The target is a chemotaxis protein from an unclassified Campylobacter, possibly a single domain of it.

Target sequence: MDNNLLQQNDEHIVRALEKINSAIKNFIDMSKDEPKFKEYYIELTSIGQEIFKLHEKFHSEFKELGDCKEKFYGKCDKTTLA

Starting nanobody, numbered sequentially along the chain: QVQLQESGGGLVQAGGSLRLSCAASGRTSNIDTMGWYRQAPGKERELVATISIGGSINYADSVRGRFTIARDNAKNTVYLQMNSLNPEDTAVYYCNAEWRSRLFGVEEDYWGQGTQVTVSS

In silico complex, binder last:
């Protein structure tokens, strides 16, 4: 199995989405005391979903990465993976 | 953020018709369900009609057969055609958008400022 940039970039995108999710959770928590942070988690959620759409497209175009719901760490779509 | 702008309210005679519009702007790609609610003086806000992004429609019993909800996804706009109006339809009508991300577990409702509908006898 080749160590290739395709697999590395897939992992980087998944890790980025995980970090975005963590930041969203923190902003939600902060917004309980400071409502202005709602703007940040709404915007970041929207951006994160655009990144996830690109990730789904990436998997659909490169079969060696597998189906989004099965292959790489099982993290393509939480509604599908649950 | 999402902003909702209603239009089309006003004064109308019983038996008449009005068409409400609600345009959504901002981060609209996560809007799933849009709809209309109304609140008459001294009463609780009540559902009138909803329409999902997939086209599933729900009406309150009090308006079924008289009101029609429609949605233009390209314009992020929802419409309420109100026919056969009676004085009991008098209320402030509010647009609602349900903004959801299942991926990140975010759920928010957005509301317009409301538009007055007054039906005179």
């Amino acid at each position: 199995m080749d160590n290739n940039l395709l697999q590395q970039n897939d992992e980087h995108i998944v890790r980025a989405l995980e970090k975005i999710n963590s930041a969203i959770k923190n902003f939600i928590d902060m917004s309980k005391d400071e409502p202005k942070f709602k703007e940040y988690y709404i915007e970041l959620t929207s951006i994160g979903q655009e990144i996830f759409k690109l990730h789904e497209k990436f998997h659909s175009e490169f079969k060696e990465l597998g189906d989004c719901k099965e292959k790489f760490y099982g993290k393509c779509d939480k509604t599908t993976l649950a | 953020q999402v902003q909702l702008q209603e239009s089309g309210g006003g004064l109308v005679q019983a038996g008449g018709s009005l068409r409400l519009s609600c345009a959504a702007s901002g981060r609209t790609s996560n809007i799933d369900t849009m709809g209309w609610y109304r609140q008459a003086p001294g009463k609780e806000r009540e559902l009138v009609a909803t329409i999902s992004i997939g086209g599933s429609i729900n009406y309150a019993d009090s308006v079924r057969g008289r009101f029609t909800i429609a949605r233009d996804n390209a314009k992020n706009t929802v419409y309420l055609q109100m026919n056969s109006l009676n004085p009991e339809d008098t209320a402030v009508y509010y647009c609602n958008a349900e903004w959801r991300s299942r991926l990140f577990g975010v759920e928010e409702d957005y509301w317009g400022q409301g538009t007055q509908v007054t039906v005179s006898s």

Every structure and binding outcome here came from computation rather than experiment.

## Round 1: Ser101→Leu + Arg102→Ser + Phe104→Leu

In the binder's CDR3 loop, Ser101 hydrogen-bonded to target Gln49, Arg102 grazed Thr79, and Phe104 nestled among Ile20, Asn21, Ile24, Thr45, Gly48 and Gln49. With these changes, predicted affinity fell sharply, and the starting design remained the current lead. No reliable bound structure emerged. Losing the ring or the hydrogen bond could have been responsible.

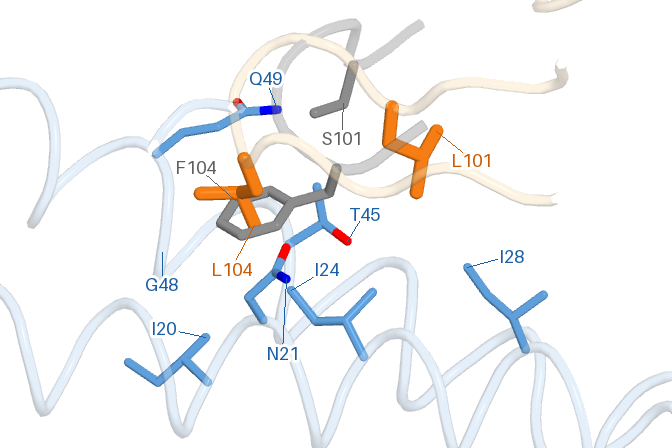
Phe104→Leu + Ser101→Leu near target Ile24, Thr45 and Gln49, with old side chains gray, new ones orange and target residues blue. Only one of the repeated predictions is pictured each time, with dashes for its possible hydrogen bonds; the discussion ignores those that don't recur across predictions.

## Round 2: Ser101→Pro + Val106→Leu

Binder Ser101 bonded to target Gln49, while Val106 rested against target Tyr41 and Thr45. The prediction for this pair was strongly unfavorable, with no dependable binding geometry. Proline removes a hydroxyl and constrains the backbone, and the longer leucine may have fitted poorly.

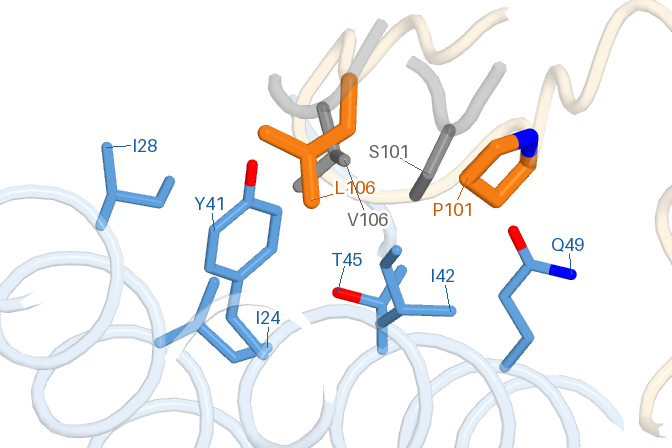
Val106→Leu + Ser101→Pro beside target Tyr41, Thr45 and Gln49.

## Round 3: Trp99→Tyr + Gly105→Asp

In CDR3, Trp99 lay against target Ile42 and Thr45, and Gly105 had no consistent partner. As a result of these changes, predicted affinity was gained, and both entered the current lead.

Tyr99 kept the packing and added hydrogen bonds to the target backbone at Ile42 and Ser46 and to the Ser46 side chain. Asp105 only brushed target Lys25. Pairing a ring with a hydroxyl probably helped, though tyrosine was not tested alone.

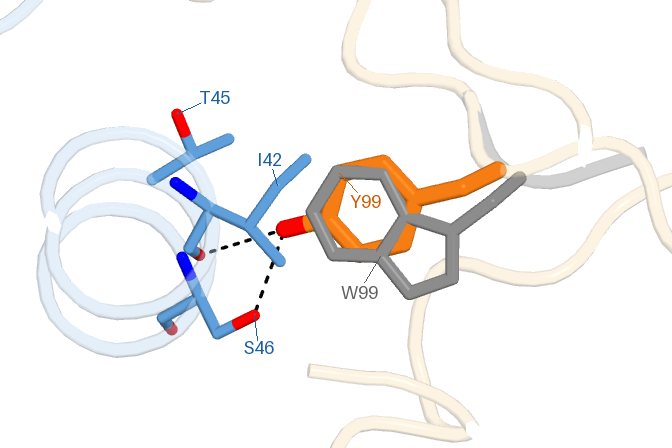
Trp99→Tyr with target Ile42, Thr45 and Ser46.

## Round 4: Leu103→Ile + Tyr110→Phe

CDR3's Leu103 touched target Gln49 and Phe52, and Tyr110 leaned on target Lys38. Under these changes, modelled affinity went up, and both were carried forward.

Both positions kept their partners. Ile103 also reached target Phe72 and made a backbone hydrogen bond to Lys75, while Phe110 added target Ile42. The extra hydrophobic contact may have outweighed binder Phe104 losing touch with Gln49.

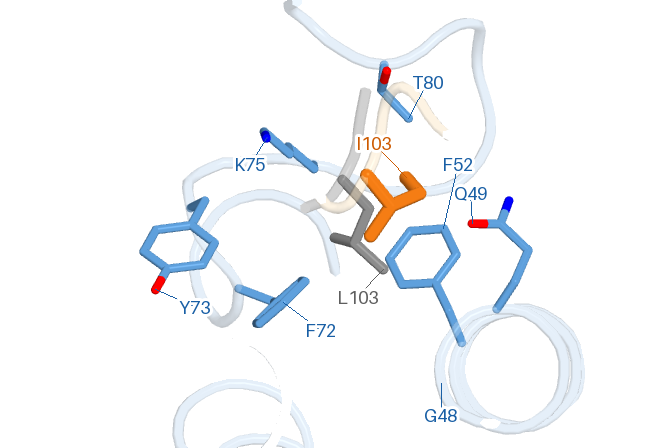
Leu103→Ile among target Gln49, Phe52, Phe72 and Lys75.

## Round 5: Arg102→Gly + Phe110→Leu

Binder Arg102 now made a backbone hydrogen bond to target Lys75, and Phe110 covered Lys38 and Ile42. The changes were predicted to render the binder less potent than the current lead and were dropped.

Gly102 merely skimmed target Lys71, and Leu110 scarcely reached Lys38. New contacts from binder Arg27 to target Ile47 and binder Asp109 to target Lys38 apparently did not compensate.

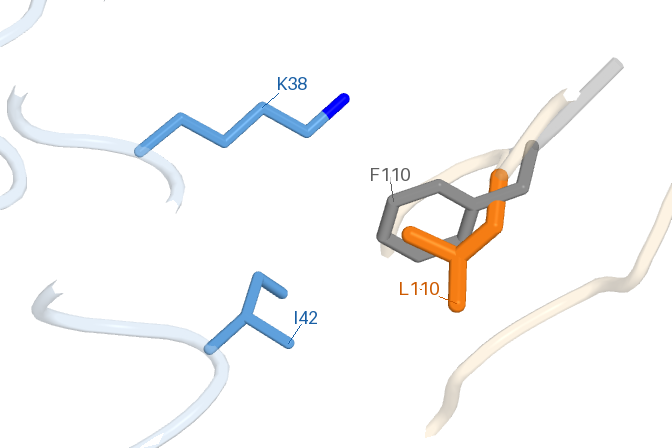
Phe110→Leu beside target Lys38 and Ile42.

## Round 6: Arg27→Glu + Ser101→Pro + Ile103→Val

Arg27, in CDR1, formed a salt bridge with target Glu43 and touched Ser46. Binder Ser101 bonded to Gln49, and Ile103 contacted target Gln49, Phe52, Phe72 and Lys75. With the binder modified this way, computed affinity plunged, and no trustworthy complex emerged. Glutamate could have repelled Glu43, although Pro101 had also featured in an earlier large loss.

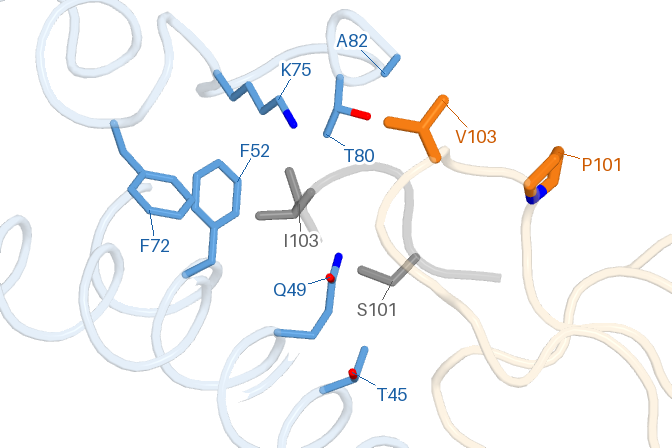
Ile103→Val + Ser101→Pro, laid onto the earlier design's pose, near target Gln49, Phe52 and Phe72.

## Round 7: Asn30→His + Tyr99→Ser

CDR1's Asn30 touched target Gln49, while binder Tyr99 engaged Ile42, Thr45 and Ser46. The computed verdict was strongly unfavorable, and the binder's placement was uncertain. Serine keeps a hydroxyl but probably lacked tyrosine's reach and packing surface. Histidine may have contributed too.

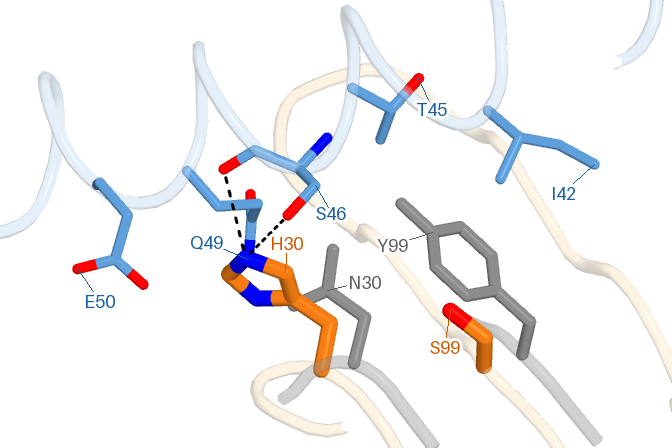
Asn30→His + Tyr99→Ser with target Ile42, Ser46 and Gln49.

## Round 8: Asn30→Gln + Ile53→Arg + Glu108→Asp

Binder Asn30 rested on Gln49, and Ile53 in CDR2 had no lasting contact. CDR3's Glu108 lay against target Lys38, Tyr41 and Ile42, with a salt bridge to the lysine and a hydrogen bond to the tyrosine. The changes brought a gain in predicted affinity, and all three joined the current lead.

The longer Gln30 hydrogen-bonded to Gln49. Asp108 kept both polar links with less packing, and Arg53 found no steady partner. Binder Ser101 and Phe104 also gained packing against Gln49, and Asp109 a backbone hydrogen bond to Lys38, so the benefit may have been spread across the interface.

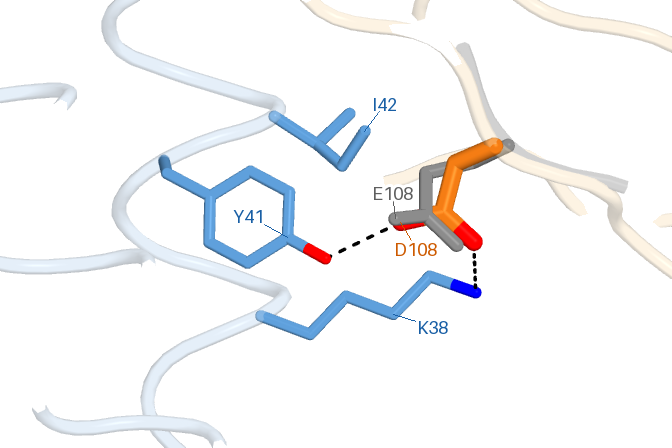
Glu108→Asp beside target Lys38, Tyr41 and Ile42.

## Round 9: Phe104→Val + Asp108→Phe + Asp109→Asn

Binder Phe104 occupied its original patch, now including target Phe72. Asp108 bonded to target Lys38 and Tyr41, and Asp109 to Lys38. Under these changes, expected affinity went down steeply, leaving no credible bound model. Shrinking the ring and removing two negative charges near a lysine were both plausible causes.

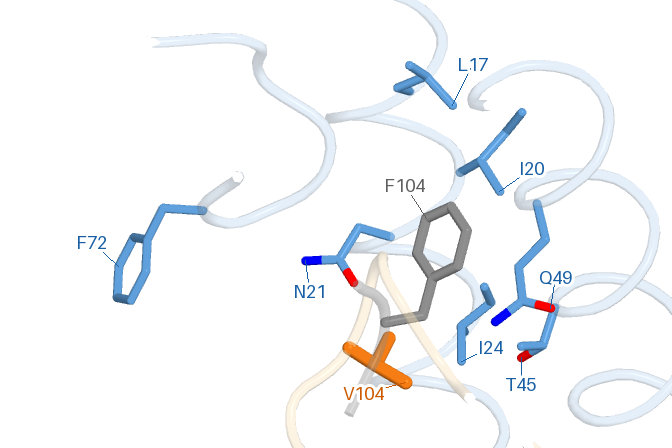
Phe104→Val among target Ile20, Ile24, Thr45 and Phe72.

## Round 10: Ile103→Met + Phe104→Thr

Binder Ile103 touched target Gln49 and Phe52, next to Phe104's patch around Ile20 and Ile24. The model suggested a far less potent binder than the current lead and could not place it reliably. Small, polar threonine was probably a poor substitute for the ring, though methionine's effect was not separated.

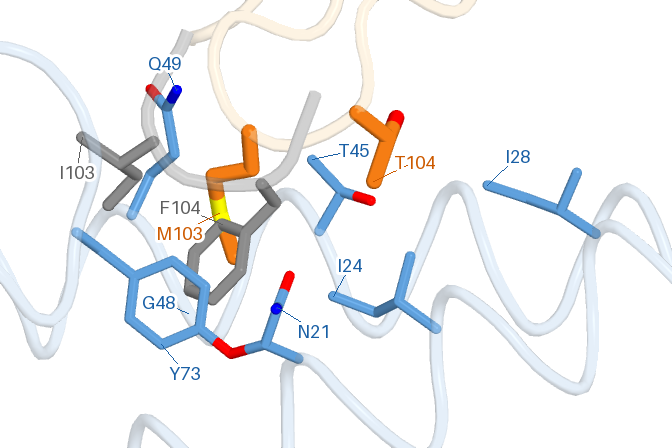
Phe104→Thr + Ile103→Met near target Asn21, Ile24 and Gln49.

## Round 11: Gln30→Asn + Ile103→Phe

Binder Gln30 hydrogen-bonded to target Gln49, and Ile103 sat against Gln49 and Phe52. With these modifications, predicted affinity fell, and neither was kept.

Asn30 only grazed target Thr45, Ser46 and Gln49. Phe103 reached target Leu17, Phe52 and Phe72, but binder Ser101 and Phe104 stopped packing against Gln49, and Phe104 lost Phe72. A looser grip around Gln49 may explain the decline.

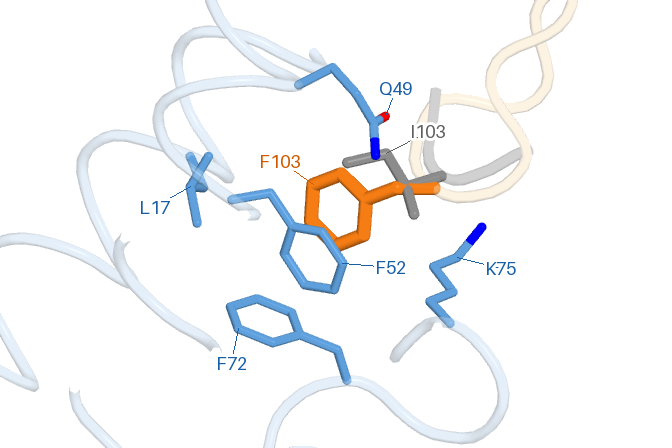
Ile103→Phe with target Leu17, Gln49, Phe52 and Phe72.

## Round 12: Ile103→Pro + Phe104→Leu

These binder neighbors together covered a surface including target Ile20, Ile24, Phe52 and Phe72. Replacing them was predicted to be highly unfavorable, and no convincing complex formed. Proline may have distorted the loop, and leucine, although hydrophobic, lacks phenylalanine's broad face.

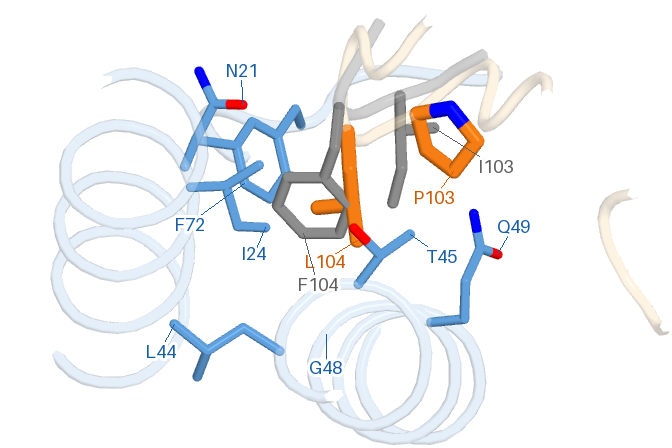
Phe104→Leu + Ile103→Pro near target Ile24, Gln49 and Phe72.

## Round 13: Ser29→Asn + Phe110→Gln

CDR1's Ser29 brushed target Glu50, while binder Phe110 lay across Lys38 and Ile42. As a result of the changes, much of the computed affinity was lost, and the new contacts were uncertain. Losing the ring seemed the likelier cause, since Ser29 had touched so little.

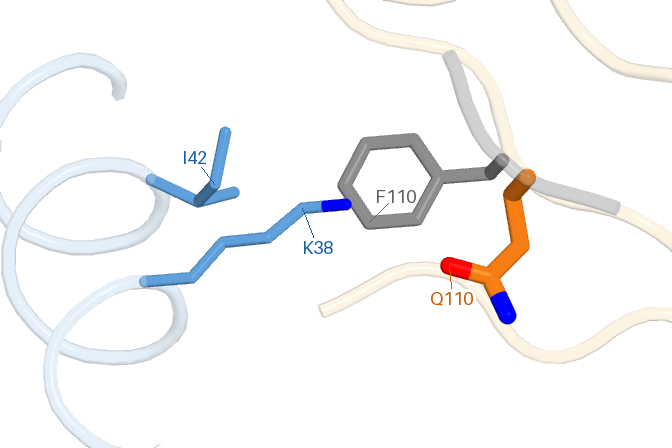
Phe110→Gln beside target Lys38 and Ile42.

## Round 14: Arg27→Tyr + Ser101→Arg

Binder Arg27 paired with target Glu43, and Ser101 with target Gln49. Under these changes, modelled affinity went far down, with no well-defined bound structure. Tyrosine could not preserve the salt bridge, and arginine may have been too bulky at position 101.

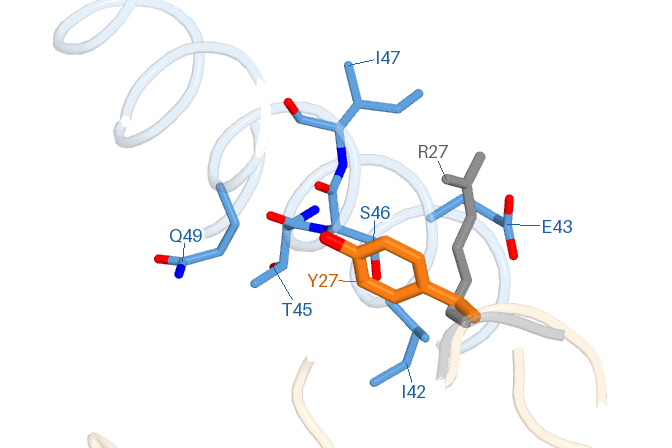
Arg27→Tyr, laid onto the earlier design's pose, near target Glu43 and Ser46.

## Round 15: Ser101→Arg + Phe110→Tyr

Binder Ser101 bonded to target Gln49, and Phe110 contacted Lys38 and Ile42. These changes were expected to leave the binder much less potent than the current lead. Its placement was unresolved. Earlier leads had tolerated Tyr110, so suspicion fell mainly on Arg101.

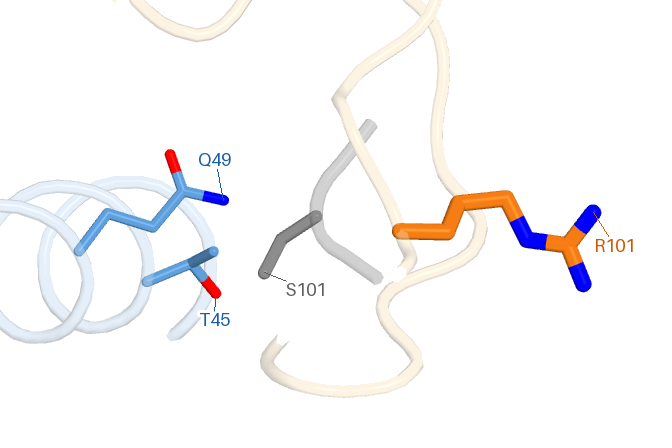
Ser101→Arg with target Thr45 and Gln49.

## Round 16: Arg27→Lys + Ile103→Phe

Binder Arg27 engaged target Glu43 and Ser46, and Ile103 touched Gln49 and Phe52. Through these changes, predicted affinity fell sharply, and the current lead stood.

Lys27 retained arginine's contacts, including the salt bridge. Phe103 met target Leu17, Phe52, Tyr73 and Lys75 but left Gln49, and binder Phe104 again lost Phe72. The added ring may have disturbed its neighbor, but the contacts did not explain the size of the drop.

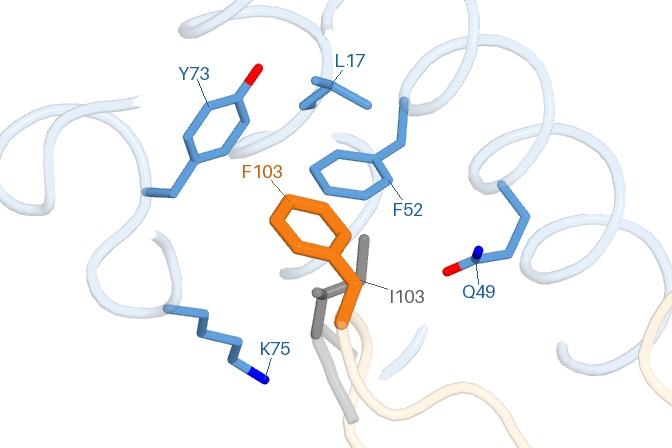
Ile103→Phe among target Leu17, Phe52, Tyr73 and Lys75.

## What the predictions favor

The best design came from round 8 and was predicted to bind far better than the start. It carried Asn30→Gln + Ile53→Arg + Trp99→Tyr + Leu103→Ile + Gly105→Asp + Glu108→Asp + Tyr110→Phe.

Final sequence: QVQLQESGGGLVQAGGSLRLSCAASGRTSQIDTMGWYRQAPGKERELVATISRGGSINYADSVRGRFTIARDNAKNTVYLQMNSLNPEDTAVYYCNAEYRSRIFDVEDDFWGQGTQVTVSS

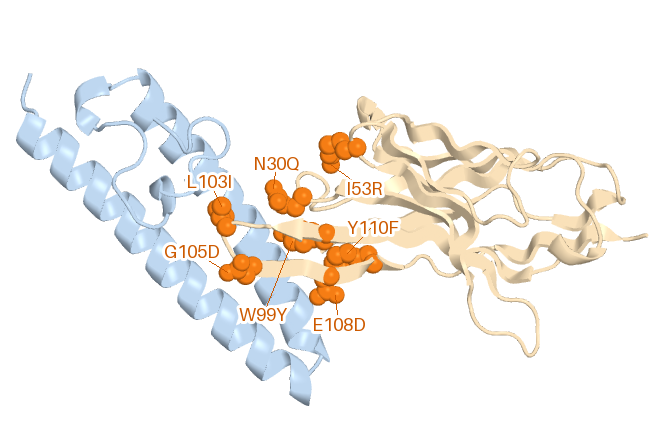
The whole final complex, with the target pale blue, the binder pale orange and changed side chains as orange spheres.

The predictions favor a binder that lays CDR3 across the target's helices with three aromatic side chains: Phe104 against target Ile20 and Ile24, Tyr99 bonding to Ile42 and Ser46, and Phe110 over Lys38 and Ile42. Branched hydrophobic residues, Ile103 and Val106, complete the packing. Among polar groups, they favor binder Gln30 and a small Ser101 bonding to target Gln49, Arg27 opposite target Glu43, and an acidic residue at 108 opposite target Lys38.

They argue against smaller, nonaromatic residues at binder positions 99, 104 and 110, proline or bulk at 101, and phenylalanine at 103. Every variant replacing Arg27 also fared badly. Because changes always came in groups, each of these preferences remains an inference.